Interviewer: What surface does this nanobody cover?

Designer: A strand edge and its neighbouring helices and loops on the MTTase N-terminal domain of tRNA-2-methylthio-N(6)-dimethylallyladenosine synthase from Chlorobium luteolum. Every structure and binding effect here is inferred by computation, not observed.

Interviewer: The target sequence is: RRFYIQTFGCQMNEADSGIIARVLLDAGFRRADTEQDADVVLLNTCAVRENAVEKIAHLLEHLKGAKKRRKTLQVGVLGCVPQHQREEMFSRFPAIDFIAGPDSYRRLPSLIDDAAS

The starting nanobody is: QVQLQESGGGLVQAGGSLRLSCTTSGRTSGISVLSWFRQAPGEEREFVGAIRAESGETYYADSVKGRFTISRDNAKNTFYLQMNSLKTEDTAVYYCAAIVTDPGGGGYWILYWGQGTQVTVSS

Structure prediction before any mutation:
Amino acid sequence: RRFYIQTFGCQMNEADSGIIARVLLDAGFRRADTEQDADVVLLNTCAVRENAVEKIAHLLEHLKGAKKRRKTLQVGVLGCVPQHQREEMFSRFPAIDFIAGPDSYRRLPSLIDDAAS
Amino acid sequence: QVQLQESGGGLVQAGGSLRLSCTTSGRTSGISVLSWFRQAPGEEREFVGAIRAESGETYYADSVKGRFTISRDNAKNTFYLQMNSLKTEDTAVYYCAAIVTDPGGGGYWILYWGQGTQVTVSS
């Protein structure tokens, strides 16, 4: 499967995106050149603030439409998201298939497989 | 690793009632939230309501408050959407969904979907 990482925010998130990519490559995933070519799209965000949520919301609305055409497309939101906001994000953004924090990045290959079932 | 199956959809007259069921199976111990969504033809999938597995707390979209009720039967691994005072705009495919988390403290959350059941409200 092919993955695409869209990174939001600071330099630390870019470093985290490198770690996430390494975990997925080691598990046999491949990079997609574009979001349109991916089986898994990962939105890596530094924190969920109102401005960050607005930027993510536009992409999530686009991905919701893409999932209608690409039935196997999976969408994950990565980063430090407060527990209260995580449940709200699922109801607000039906495009999201899973959410994972930094302590779970090593588990991403199995989380993606579980979400695809 | 969680499977969800809706049932109970059908044709009903406006003002009538219908009860949907969602049966869960597989690794159900990690379910934290059970939800209902709906999608009308040509429209986006929208949230209807949810129940928290631990507390039993329910919450609903404004468009269905006072008309729809969610409940759960843990012995049957089933939760329900009771729909009363149905309107033609309630016509949609209804989906149940489960948010599954790590039982030990939740480093991740995964959303699983059912296949959907059609509800048609005629005038």

Numbering is sequential along each chain. Round one swaps S to G at position 32, W to Y at 109 and I to D at 110. What happens?

Designer: Binder S32 grazes target E87, W109 lies against target R86, F90 and I99, and I110 meets target F98, L111 and A115. The variant ranks far worse, with no reliable placement. Shrinking the ring and putting charge on a nonpolar patch may both hurt. The parent sequence, our running best, changes only when a variant outranks it.

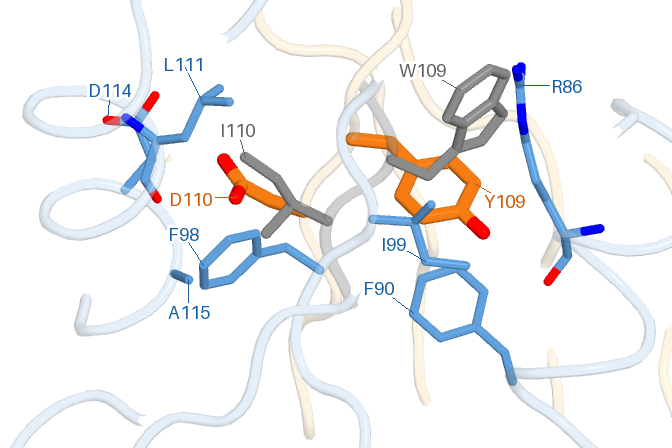
W to Y at 109 and I to D at 110, overlaid on the parent pose near target F90 and L111, with old side chains gray, new ones orange and target residues blue. In every panel, a dashed line is a polar contact in that particular model; some don't hold up in repeat predictions, and the text doesn't count them.

Interviewer: What about V to Y at position 33 and Y to N at 108?

Designer: V33 touches target E87, and Y108 covers target A100 and L111. Predicted binding is greatly reduced, and the pose is uncertain. Crowding at 33 or lost aromatic packing at 108 could explain it.

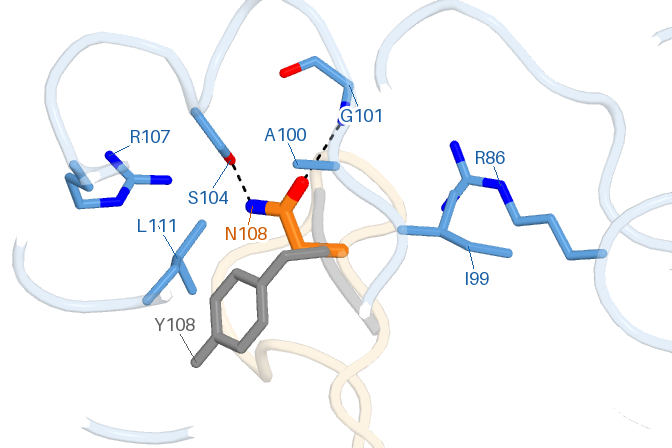
Y to N at 108, near target A100 and L111.

Interviewer: Round three swaps E to S at position 57, G to A at 106 and G to D at 107.

Designer: E57 has no lasting contact, G106 brushes target R86, and G107's backbone hydrogen-bonds to target G101 and S104. This ranks better and becomes the parent sequence. A106's backbone bonds to target R86, while D107 keeps the G101 bond and reaches the backbone of target D103 and S104. Aspartate accepts hydrogen bonds well, perhaps outweighing D103's like charge, though no swap is isolated.

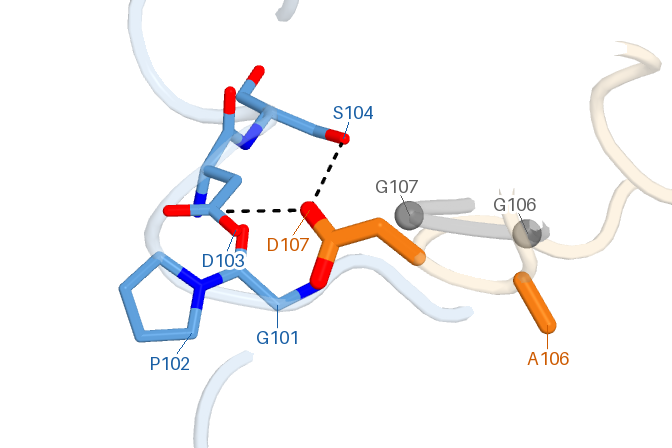
G to D at 107 and G to A at 106, near target G101, D103 and S104.

Interviewer: And R to Y at position 52 with W to V at 109?

Designer: R52 forms a salt bridge with target E87, and W109 spans target R86, F90 and I99. The model finds this far less likely to bind and cannot place it confidently. Tyrosine lacks the charge, and valine probably covers too little.

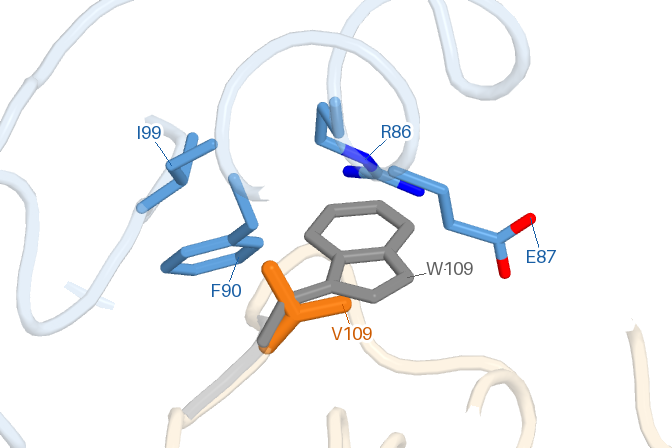
W to V at 109, near target R86, F90 and I99.

Interviewer: How about Y to L at position 59 and Y to I at 108?

Designer: Y59 skims target S91, while Y108 rests on target A100, S104, R107 and L111. It ranks far worse, without a dependable pose. Being nonpolar may not suffice at 108, where a ring offers a broad face.

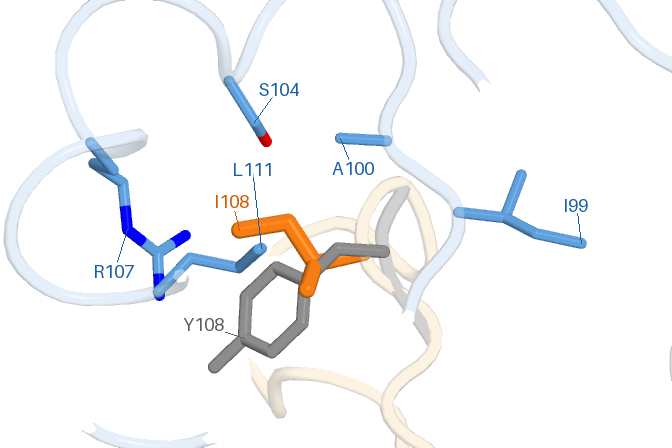
Y to I at 108, near target A100, R107 and L111.

Interviewer: Next come S to D at position 32, P to E at 103 and G to D at 105.

Designer: Only S32 has a steady partner, hydrogen-bonding to target E87. Predicted binding is reduced. Binder D32 sits near target E87, and binder D105 near target D103, so repulsion plausibly outweighs contacts gained elsewhere.

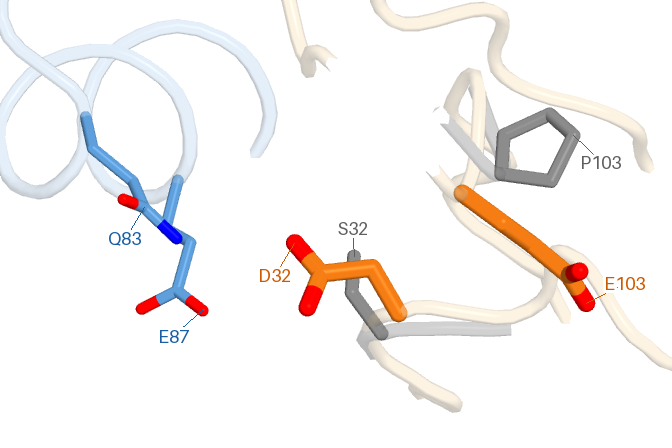
S to D at 32 and P to E at 103, with target Q83 and E87.

Interviewer: Round seven swaps A to W at position 106 and L to V at 111.

Designer: A106's backbone bonds to target R86. Binder L111 touches target F90 and pairs backbones with target D97. This is a better predicted binder, and both swaps carry forward. Those contacts persist, W106 adds packing against target Q83, and binder W113 reaches target P94. Valine favors strand geometry, which may help the pairing.

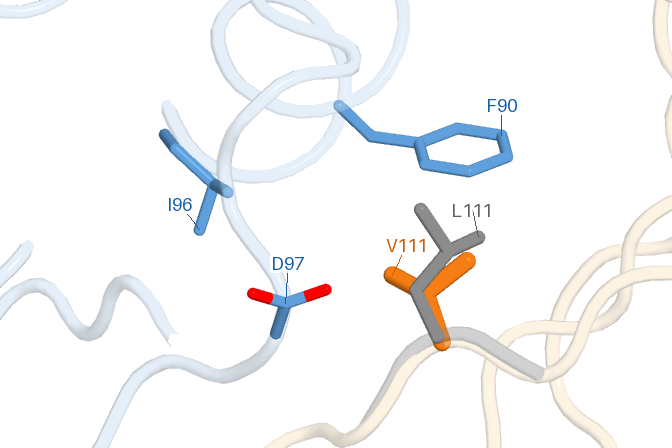
L to V at 111, near target F90 and D97.

Interviewer: What of W to L at position 109 and Y to H at 112?

Designer: W109 contacts target R86, F90, I96, F98 and I99, while Y112 just reaches target D114. The pair ranks far worse. L109 retains its backbone bond but packs only against target R86 and F90, and H112 stays marginal. That suggests tryptophan's breadth matters.

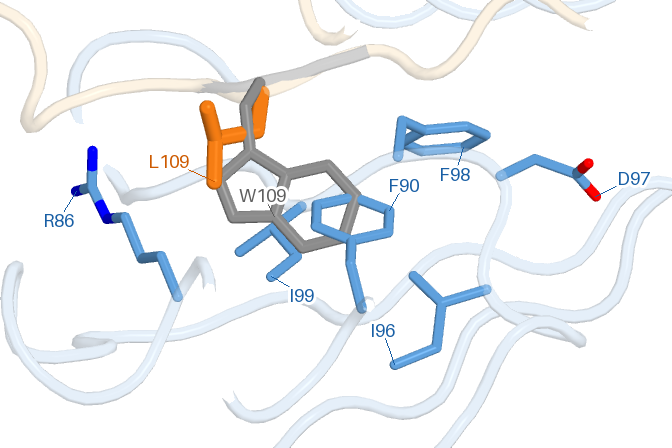
W to L at 109, near target R86, F90 and I99.

Interviewer: And S to F at position 35?

Designer: S35, in CDR1, sits against target F90. Predicted binding is greatly improved, giving a new parent sequence. F35 contacts both target E87 and F90, and binder Y59 gains a hydrogen bond to E87. The ring probably fills space that serine leaves open, and as the only swap it earns the credit.

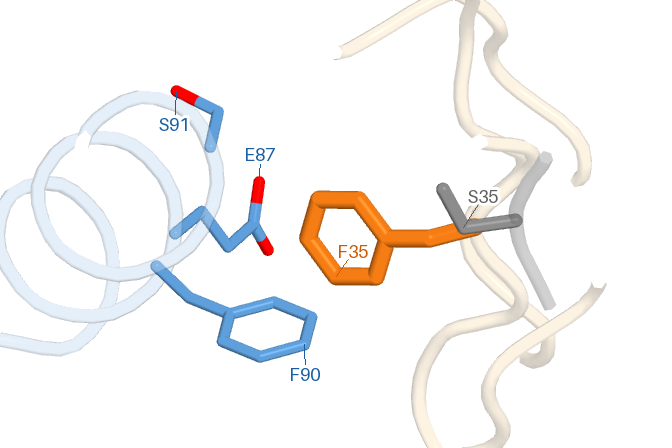
S to F at 35, near target E87, F90 and S91.

Interviewer: Round ten swaps G to T at position 105, Y to Q at 108 and I to N at 110.

Designer: G105's backbone bonds to target Q83, Y108 leans on target R107 and L111, and I110 on target A115. This is a much poorer predicted binder. It sits differently, and of the three only N110 grazes the target, at Q83. Polar amides seem poor substitutes for nonpolar packing.

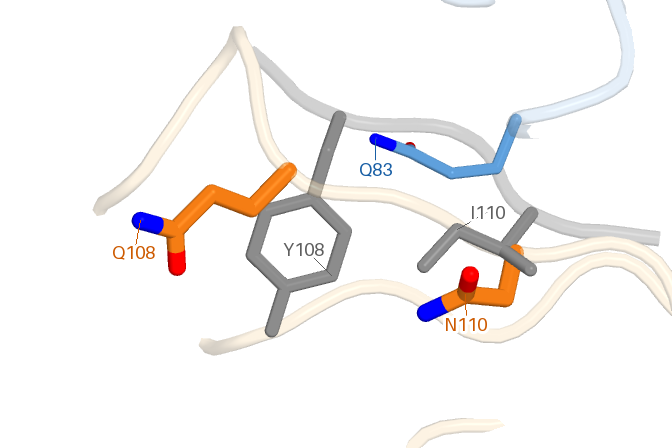
Y to Q at 108 and I to N at 110, with the parent overlaid on the variant's pose near target Q83.

Interviewer: What about F to E at position 35, W to I at 109 and V to Y at 111?

Designer: All three parent residues touch target F90. The variant ranks far worse, and no convincing complex emerges. Adding charge while reshaping two neighbours probably disrupts the cluster around that ring.

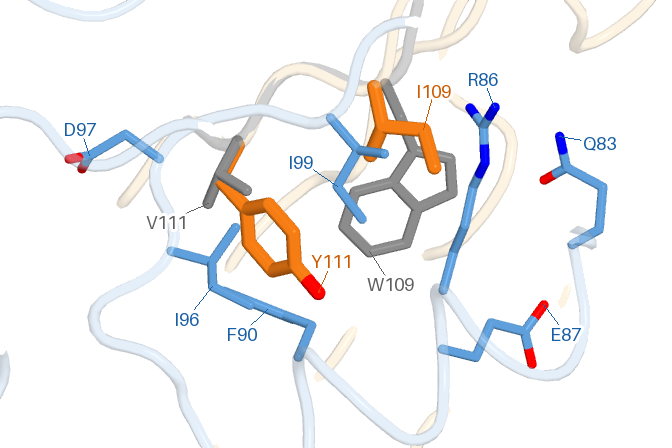
W to I at 109 and V to Y at 111, overlaid on the parent pose near target F90 and D97.

Interviewer: And T to R at position 101 with V to L at 111?

Designer: T101 has no stable partner, and V111 lies against target F90 and D97. By the model, this is less likely to bind. R101 only brushes target Q83. Binder L111 keeps the backbone bond but loses packing on D97, and binder F37 and A97 leave F90. The longer leucine may unsettle its neighbours.

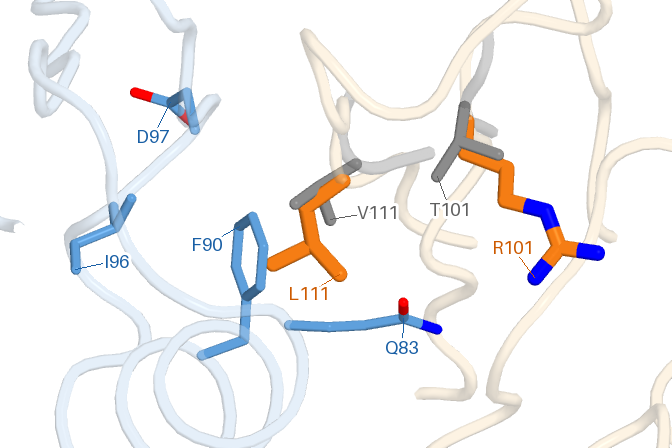
V to L at 111 and T to R at 101, with target Q83, F90 and D97.

Interviewer: Next are F to S at position 35, W to A at 106 and V to M at 111.

Designer: F35 and V111 both meet target F90, and W106's backbone bonds to target R86. This ranks worse. A106 keeps that bond, but S35 has no steady contact and M111 stops packing against target D97. Looser packing around F90 is a likely cause.

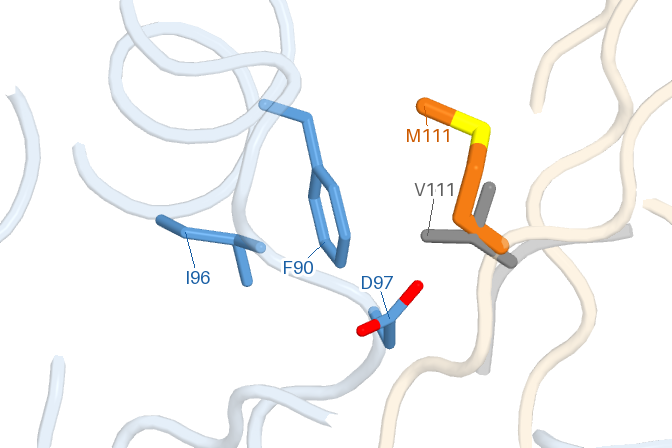
V to M at 111, near target F90 and D97.

Interviewer: Round fourteen swaps G to D at position 105 and D to M at 107.

Designer: G105 bonds to target Q83, and D107 to target R86, G101, D103 and S104. Predicted binding is reduced. D105 gains a salt bridge with target R107, but M107 loses the hydrogen bonds to D103 and S104, apparently a poor trade.

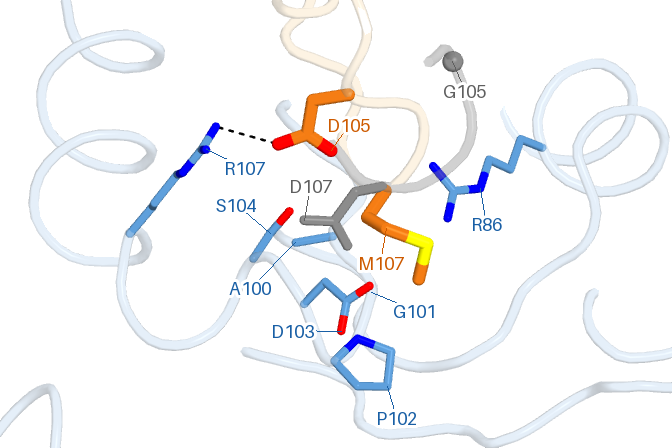
D to M at 107 and G to D at 105, near target D103, S104 and R107.

Interviewer: How about F to I at position 35, I to L at 110 and V to Y at 111?

Designer: F35 touches target E87 and F90, I110 target A115, and V111 target F90 and D97. The result is a far poorer predicted binder with no settled pose. Tyrosine may be too bulky at 111, but the swaps cannot be separated.

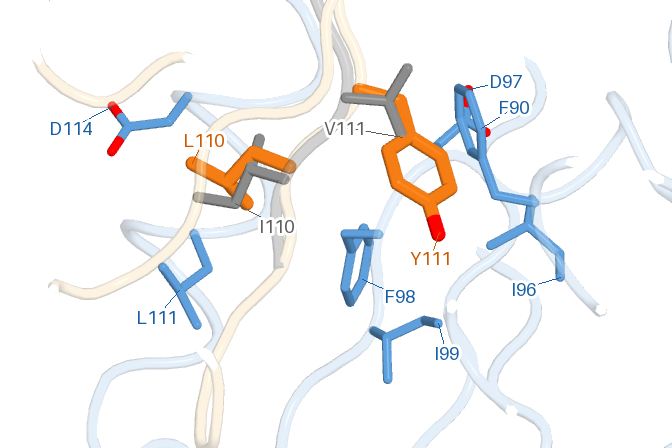
V to Y at 111 and I to L at 110, near target F90, D97 and L111.

Interviewer: And S to E at position 32, F to S at 35 and W to G at 106?

Designer: S32 now lacks a steady contact, F35 covers target E87 and F90, and W106 bonds to target R86. Predicted binding is essentially unchanged, so the parent sequence stays. S35 and G106 make no lasting contacts, but E32 forms a salt bridge with target R86, which may compensate. Glutamate's extra length may let it reach a partner that aspartate does not.

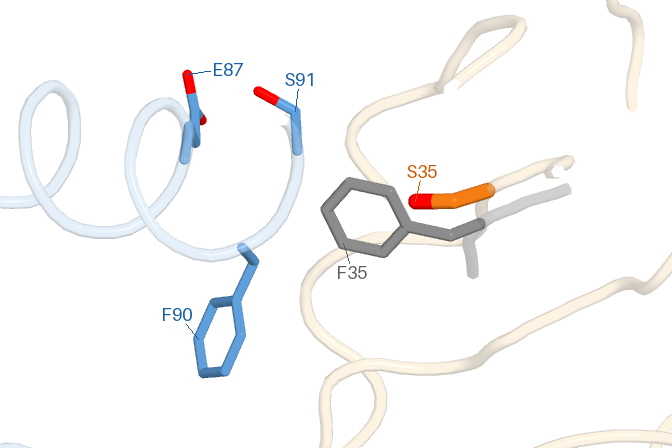
F to S at 35, near target E87 and F90.

Interviewer: What of Y to R at position 59, W to M at 109 and V to L at 111?

Designer: Y59 bonds to target E87, W109 contacts target Q83, R86, E87, F90 and I99, and V111 meets target F90 and D97. It ranks worse. R59 gains a salt bridge to target E88 and a hydrogen bond to target S91, but binder M109 and L111 cover less, which probably costs more.

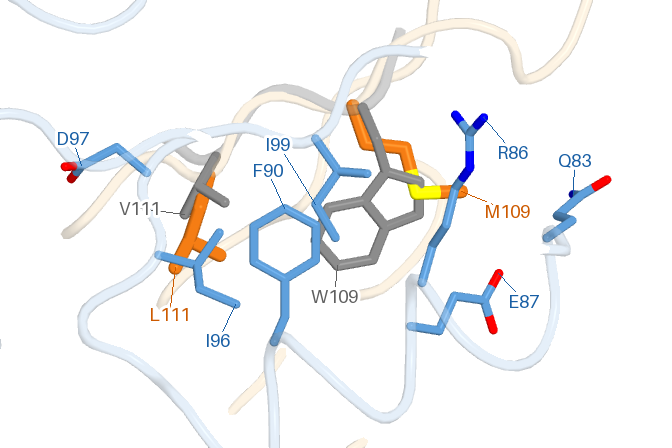
W to M at 109 and V to L at 111, near target R86, F90 and D97.

Interviewer: Round eighteen swaps V to K at position 33, R to Y at 52 and D to F at 107.

Designer: V33 and R52 engage target E87, while D107 bonds along target G101, D103 and S104. The model rates this much less likely to bind and leaves its placement unresolved. Removing both a salt bridge and aspartate's hydrogen bonds could account for that.

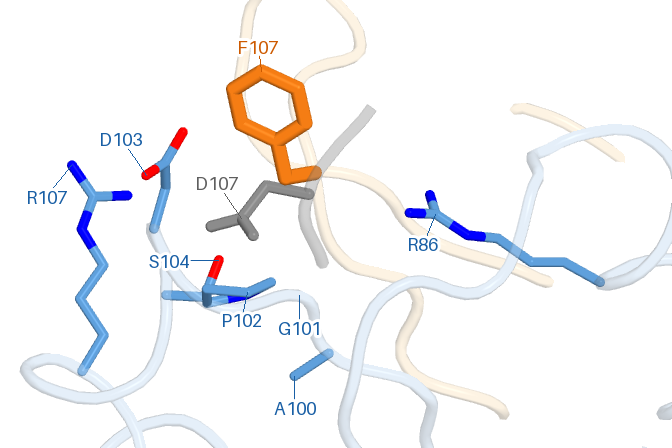
D to F at 107, near target G101, D103 and S104.

Interviewer: And W to A at position 106?

Designer: W106 holds target R86 through its backbone. The variant ranks about the same, and the parent sequence is kept. Alanine makes the same bond, so the large ring appears dispensable. That points to valine at 111 as the likelier source of round seven's gain.

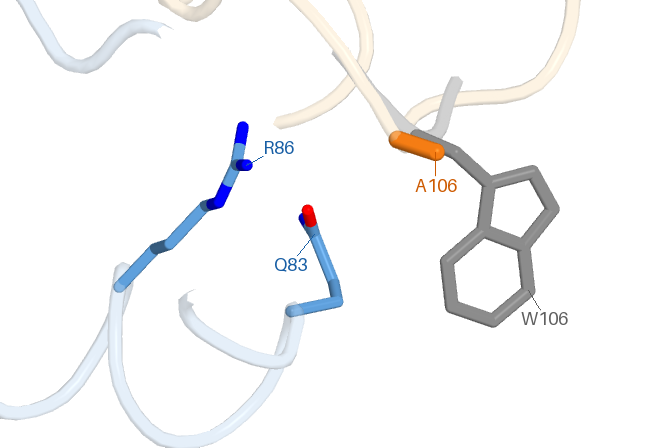
W to A at 106, near target Q83 and R86.

Interviewer: Which design ranks best overall?

Designer: The one from round nine: QVQLQESGGGLVQAGGSLRLSCTTSGRTSGISVLFWFRQAPGEEREFVGAIRAESGSTYYADSVKGRFTISRDNAKNTFYLQMNSLKTEDTAVYYCAAIVTDPGGWDYWIVYWGQGTQVTVSS

It carries S to F at position 35, E to S at 57, G to W at 106, G to D at 107 and L to V at 111. It ranks far better than the start, with a confidently predicted interface.

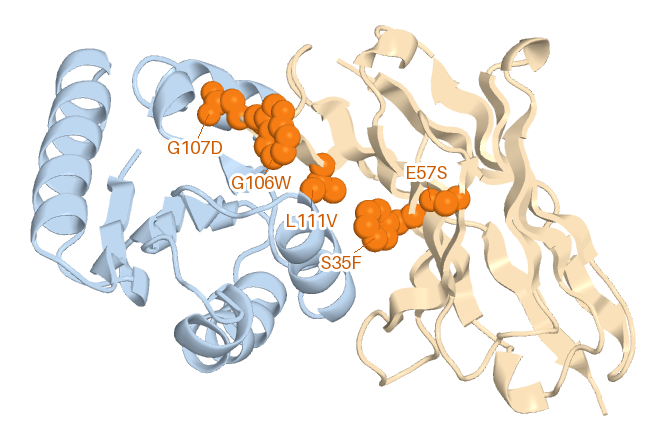
The whole final complex, with the target pale blue, the binder pale orange and side chains that differ from the start as orange spheres.

Interviewer: So what does this target want from a binder?

Designer: The predictions favor a CDR3 whose backbone pairs with target D97, I99 and G101, and nonpolar packing around target F90: phenylalanine at binder position 35, tryptophan at 109 and compact valine at 111. They also favor aspartate at 107 for hydrogen bonds, tyrosine at 108 and isoleucine at 110 against the target's helix, and arginine at 52 opposite target E87. Binder position 106 tolerates large or small side chains.

They disfavor shrinking 109, enlarging 111, small polar residues at 108 or 110, and acids placed near target acids without compensating bonds. Most of this rests on grouped swaps, so phenylalanine at 35 is the most directly supported gain.